Scientist: What surface does this minibinder cover on acyl carrier protein from Pseudomonadota?

Target: MDTTIDRLRLLLAKDYALDPAALALDAPLDSLGIDSLALAELMFTIEDEFEVAIPGDPVPLRTVGDVVDYIDALVAAKQAGGAVGGVDAARAASNP

Starting binder: PSTAAQVAALAPRGARRGSEEIYAMANWLRFLFREAGSPYADEVDRTVDEVLREYRRLMARLQ

Colleague: Its first two helices cover a helical stretch of hydrophobic and acidic residues, plus a neighboring loop. Every structure and outcome here is a computed prediction, not a laboratory measurement. Each candidate is compared with the baseline, the best design so far.

Scientist: Does E35W improve binding?

Colleague: No, predicted binding declines sharply. Binder Glu35, in helix 2, only grazes target Pro60. With tryptophan there is no reliable pose, so the cause is unclear.

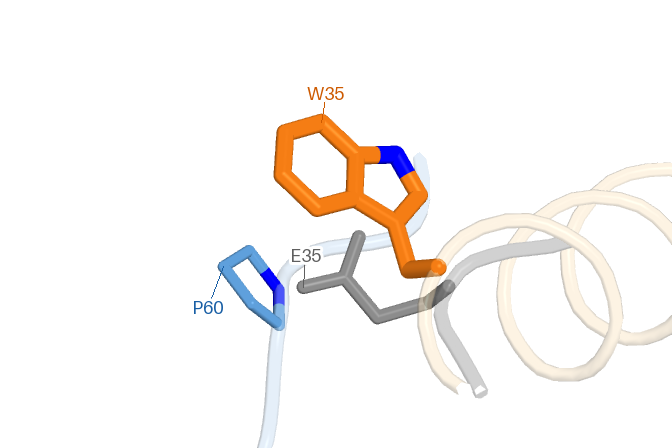
E35W near target Pro60, with the old side chain gray, the new one orange and target residues blue. These views use one predicted model apiece and draw its polar contacts as dashes; some don't hold up in repeat predictions, and the text doesn't count them.

Scientist: Is P12L likely to gain or lose affinity?

Colleague: Likely to gain, and it joins the baseline. Neither residue keeps contact with the target, but binder Leu10 now meets target Ala40. Replacing proline may steady helix 1.

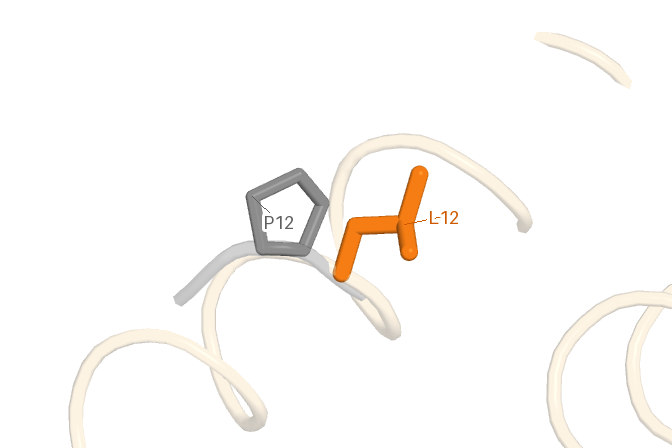
P12L, with no target residue close enough to draw.

Scientist: Would L10E bind more weakly or more strongly?

Colleague: More weakly, by prediction. Binder Leu10 rests against target Leu37, Ala40 and Glu41, whereas glutamate holds none of them. Binder Arg17 also loses its salt bridge to target Glu47. A negative charge probably suits this partly oily, partly acidic patch poorly.

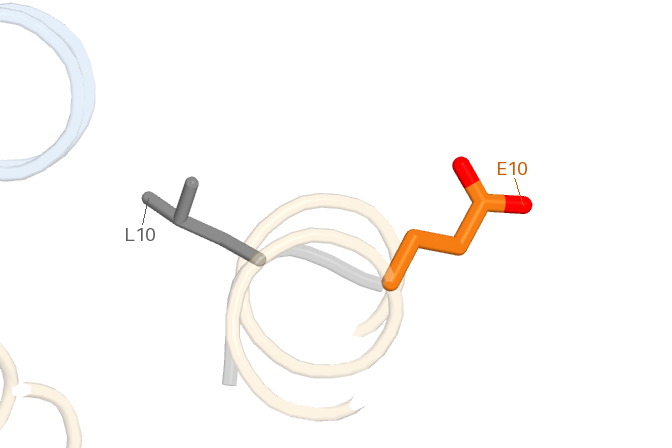
L10E, with the old binder laid onto the new pose.

Scientist: What happens to affinity with F31K?

Colleague: Predicted affinity falls steeply. Binder Phe31 lies along the target loop at Pro58, Val59 and Pro60, and the lysine candidate cannot be placed with confidence. That nonpolar stretch seems to prefer a ring to a charge.

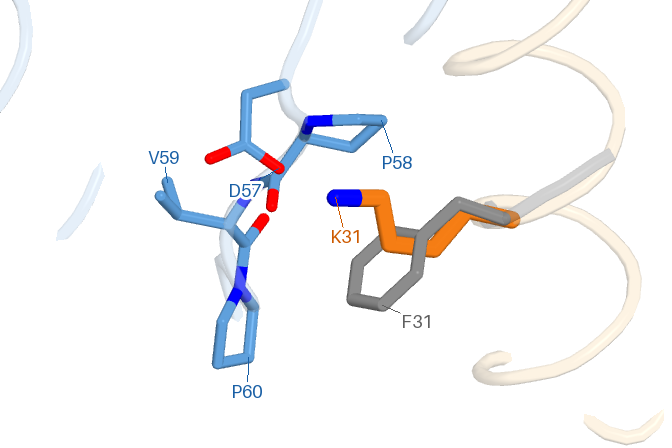
F31K beside target Asp57, Pro58, Val59 and Pro60.

Scientist: What's the verdict on G14A?

Colleague: Favorable: stronger predicted binding, so it is kept. Glycine has no lasting contact, but alanine's methyl group reaches from helix 1 to target Phe44, which binder Leu10 and Arg17 now touch too. Alanine may both fill a gap and stabilize the helix.

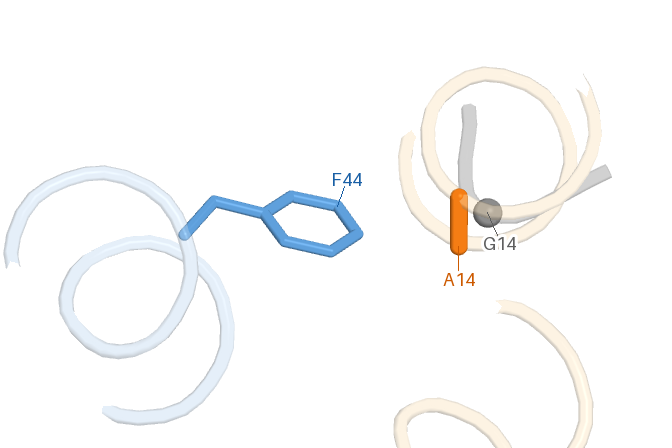
G14A beside target Phe44.

Scientist: Can L10H out-bind the baseline?

Colleague: No, it is predicted to fall short. Histidine gives up leucine's contacts with target Ala40, Glu41 and Phe44, and binder Gln6 and Arg13 lose contacts too. Its rigid, polar ring probably fits less well.

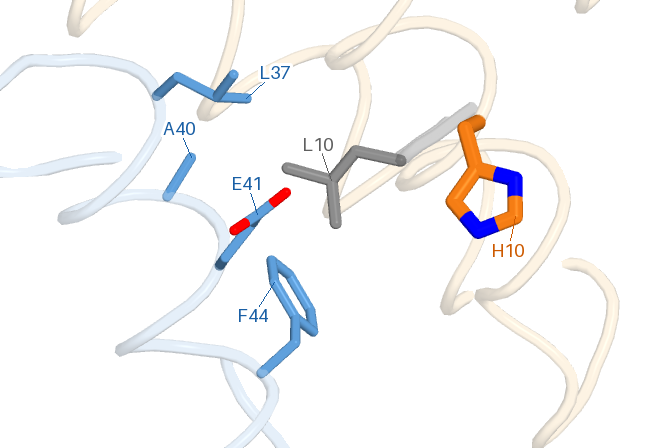
L10H with target Leu37, Ala40, Glu41 and Phe44.

Scientist: Does A11L improve binding?

Colleague: Yes, modelled binding improves, and the mutation carries forward. Neither side chain consistently touches the target from this helix 1 position, and binder Leu10 loses target Ala40, so the contacts don't explain the gain.

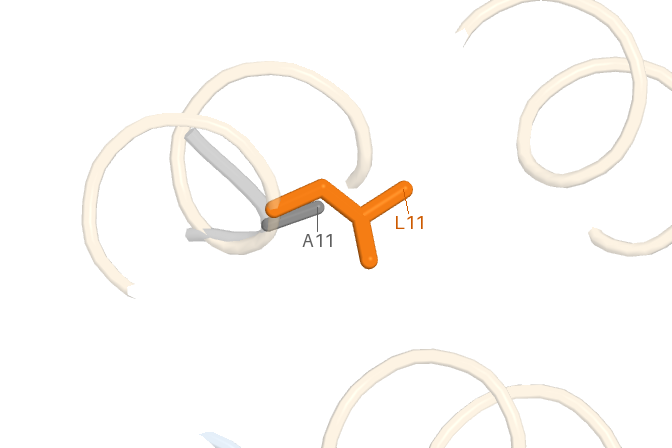
A11L, with no target residue near enough to show.

Scientist: Should R17L gain or lose affinity?

Colleague: Likely neither; predicted affinity holds, and binder Arg17 stays. Leucine still touches target Phe44 but gives up the salt bridges to Glu47 and Asp48. Those may add little overall, perhaps because water competes for the charges.

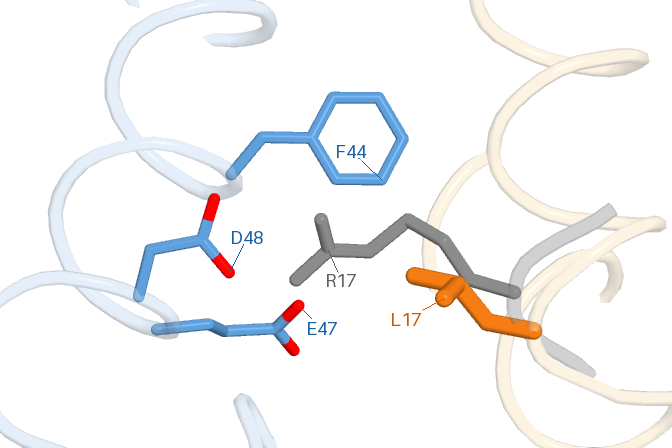
R17L with target Phe44, Glu47 and Asp48.

Scientist: Would W28L be weaker or stronger?

Colleague: Weaker, the prediction says. From helix 2, binder Trp28 spans target Met43, Ile54, Pro58, Leu61 and Tyr70, and hydrogen-bonds to the backbone of Pro55. Leucine retains only Met43, presumably because it lacks the indole ring's reach and hydrogen-bond donor.

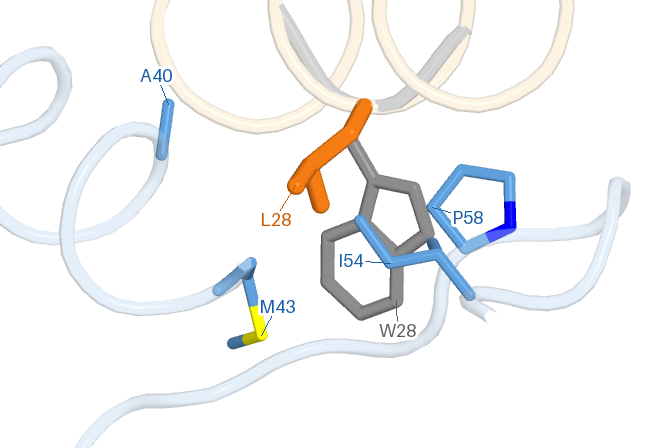
W28L with target Ala40, Met43, Ile54 and Pro58.

Scientist: What does M25W do to affinity?

Colleague: Computed affinity holds steady, so the baseline stands. Binder Met25, in helix 2, touches target Ala40 and Phe44; tryptophan covers Met43, Phe44, Glu47 and Ile54. Binder Leu32, meanwhile, stops packing against target Ser36. Broader contact brings no clear benefit here.

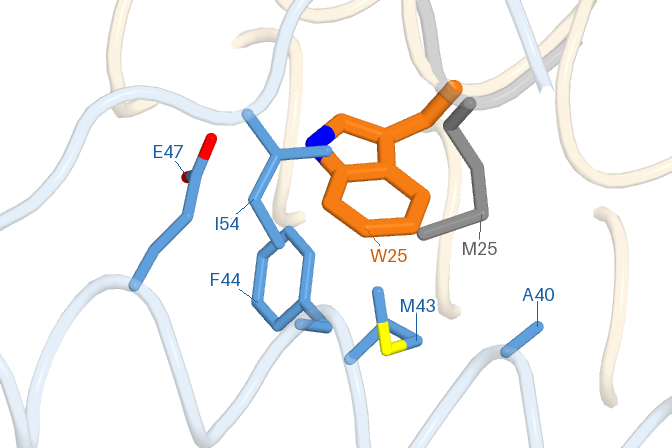
M25W with target Ala40, Met43, Phe44, Glu47 and Ile54.

Scientist: And the verdict on L10M?

Colleague: Unfavorable: weaker predicted binding. Methionine keeps target Glu41 and Phe44 and trades Leu37 for Ala40, which hardly explains the loss. With glutamate and histidine also worse, leucine's branched shape may matter as well as its hydrophobicity.

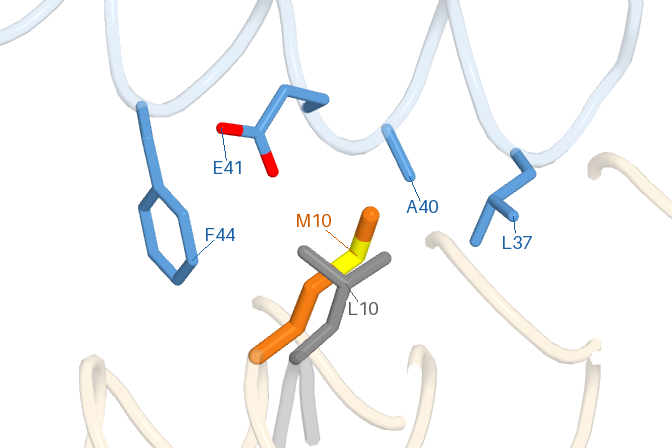
L10M with target Leu37, Ala40, Glu41 and Phe44.

Scientist: Can R13T out-bind the baseline?

Colleague: No, they tie in the prediction, and binder Arg13 stays in helix 1. Threonine preserves the contact with target Phe44 but drops the salt bridge to Glu41, so that charge pair looks dispensable too.

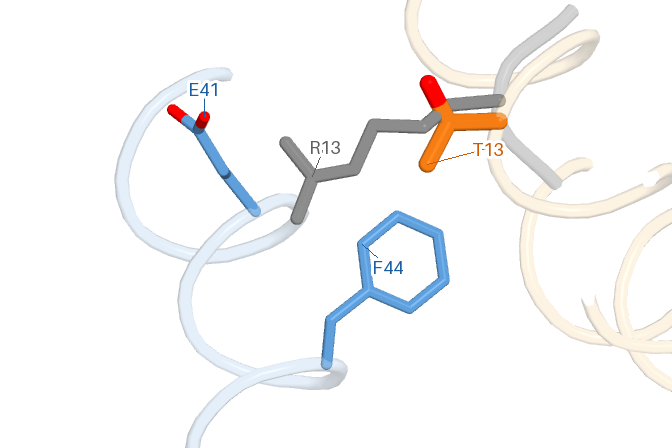
R13T beside target Glu41 and Phe44.

Scientist: Does E21W improve binding?

Colleague: No, predicted binding declines. Binder Glu21, in helix 2, sits near the like charge of target Glu47. Tryptophan hydrogen-bonds to that residue and presses against it, Phe44 and Ile54. These new contacts don't account for the decline, though the bulk may be awkward to accommodate.

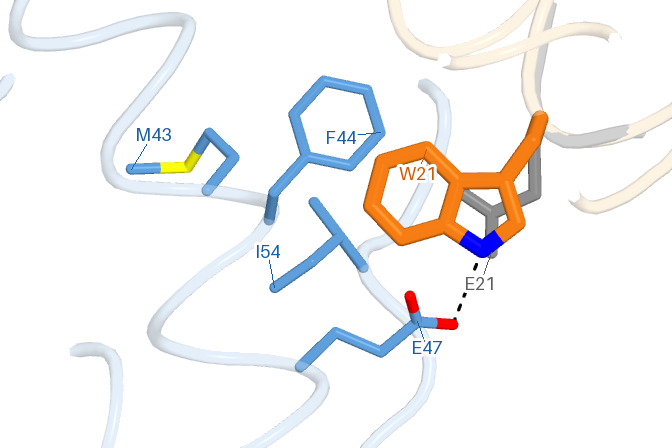
E21W with target Met43, Phe44, Glu47 and Ile54.

Scientist: Is E21Q likely to gain or lose affinity?

Colleague: It is expected to gain, and becomes the baseline. Glutamine makes no persistent target contact. It probably relieves the repulsion from target Glu47 without adding tryptophan's bulk.

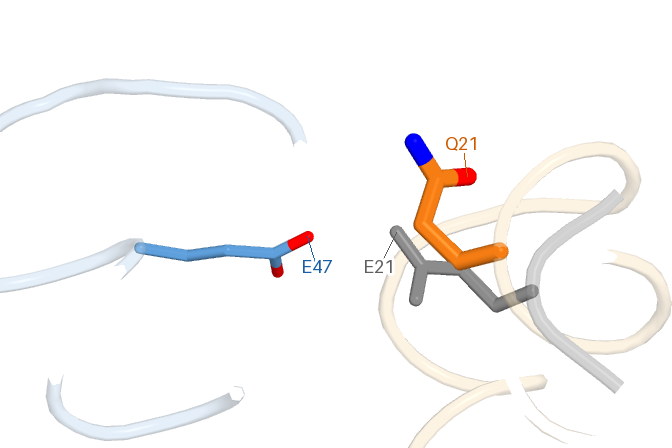
E21Q near target Glu47.

Scientist: Would A14G bind more weakly or more strongly?

Colleague: More weakly, as modelled, so binder Ala14 stays. Alanine sits against target Phe44, which glycine merely brushes. This reversal supports the value of that methyl group.

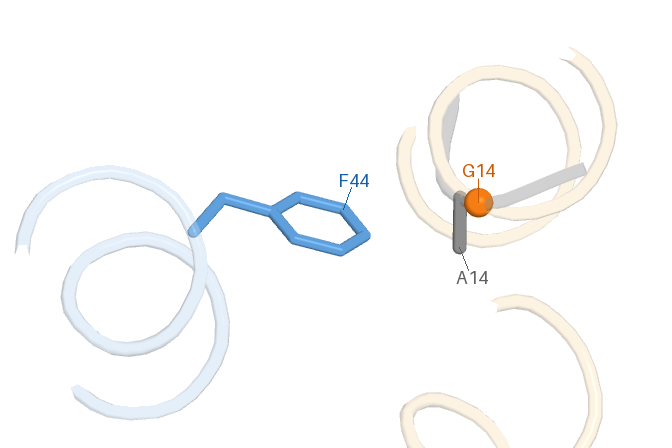
A14G beside target Phe44.

Scientist: What happens to affinity with N27F?

Colleague: Predicted affinity holds steady, and binder Asn27 remains in helix 2. Both side chains touch target Pro58, but phenylalanine forfeits the hydrogen bond to the Gly56 backbone, which therefore seems nonessential.

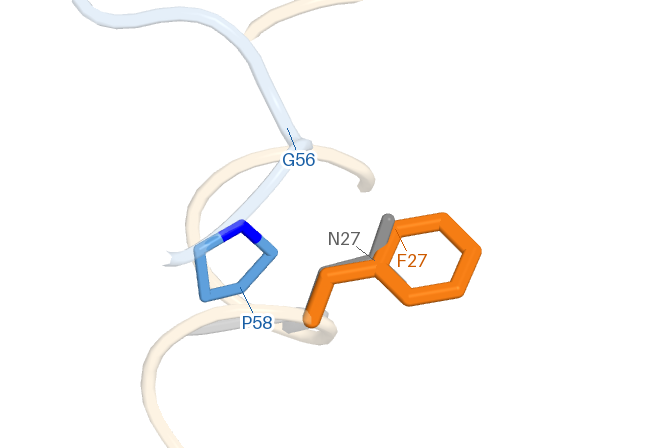
N27F beside target Gly56 and Pro58.

Scientist: What's the verdict on F33M?

Colleague: Unfavorable: weaker computed binding. Binder Phe33, in helix 2, leans on target Ser36 and Leu37, while methionine scarcely reaches them. A broad ring probably covers that spot better than a flexible chain.

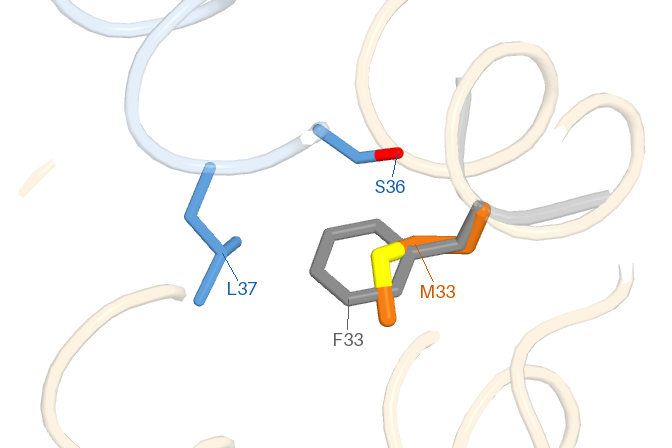
F33M beside target Ser36 and Leu37.

Scientist: Can L58E out-bind the baseline?

Colleague: No, a tie is predicted, so it isn't adopted. Binder Leu58 is in helix 3, and neither it nor glutamate steadily engages the target, which likely explains the indifference.

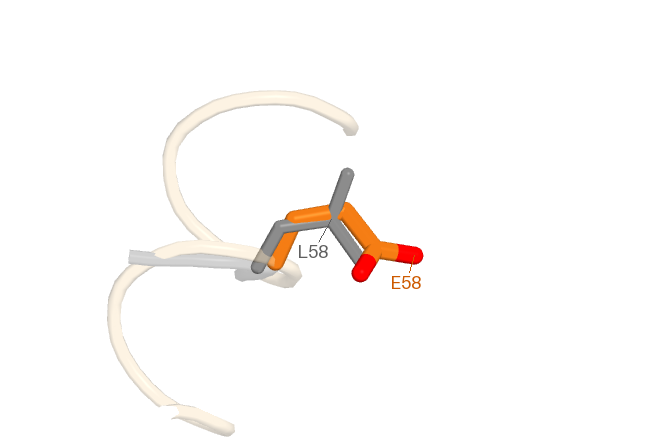
L58E, with no target residue close enough to draw.

Scientist: Which design is best overall?

Colleague: The one carrying A11L, P12L, G14A and E21Q. It is predicted to bind far better than the start, with a confidently modelled interface.

Final binder: PSTAAQVAALLLRAARRGSEQIYAMANWLRFLFREAGSPYADEVDRTVDEVLREYRRLMARLQ

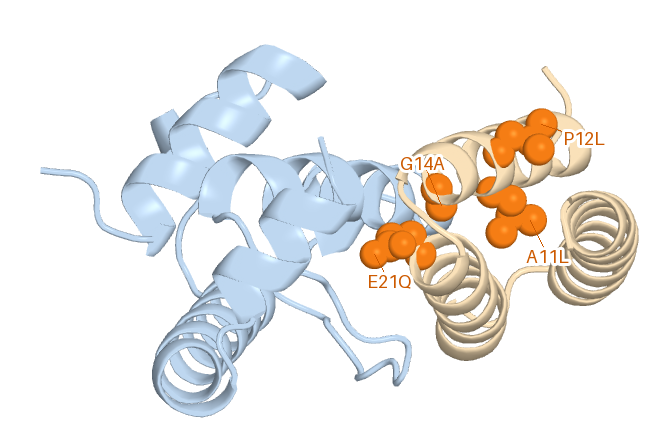
The final complex, with the target pale blue, the binder pale orange and side chains that differ from the start as orange spheres.

Scientist: So what does this target want from a binder?

Colleague: The predictions favor well-fitted hydrophobic side chains. On binder helix 2, that means aromatics: Trp28 between the target's helix and loop, Phe31 along the loop, and Phe33 against target Ser36 and Leu37. Binder Leu29 and Leu32 also make contact, but are untested. On helix 1, it means branched Leu10 and small Ala14 beside target Phe44, with leucines at binder positions 11 and 12 apparently helping indirectly. Near target Glu47, a modest, neutral residue such as binder Gln21 is preferred.

The salt bridges of binder Arg13 or Arg17, or the hydrogen bond of Asn27, can go with little predicted change when one residue is replaced at a time. What the predictions discourage in the binder is giving up those aromatics or Leu10, glycine at position 14, a negative charge at 21, and tryptophan at 21 or 35.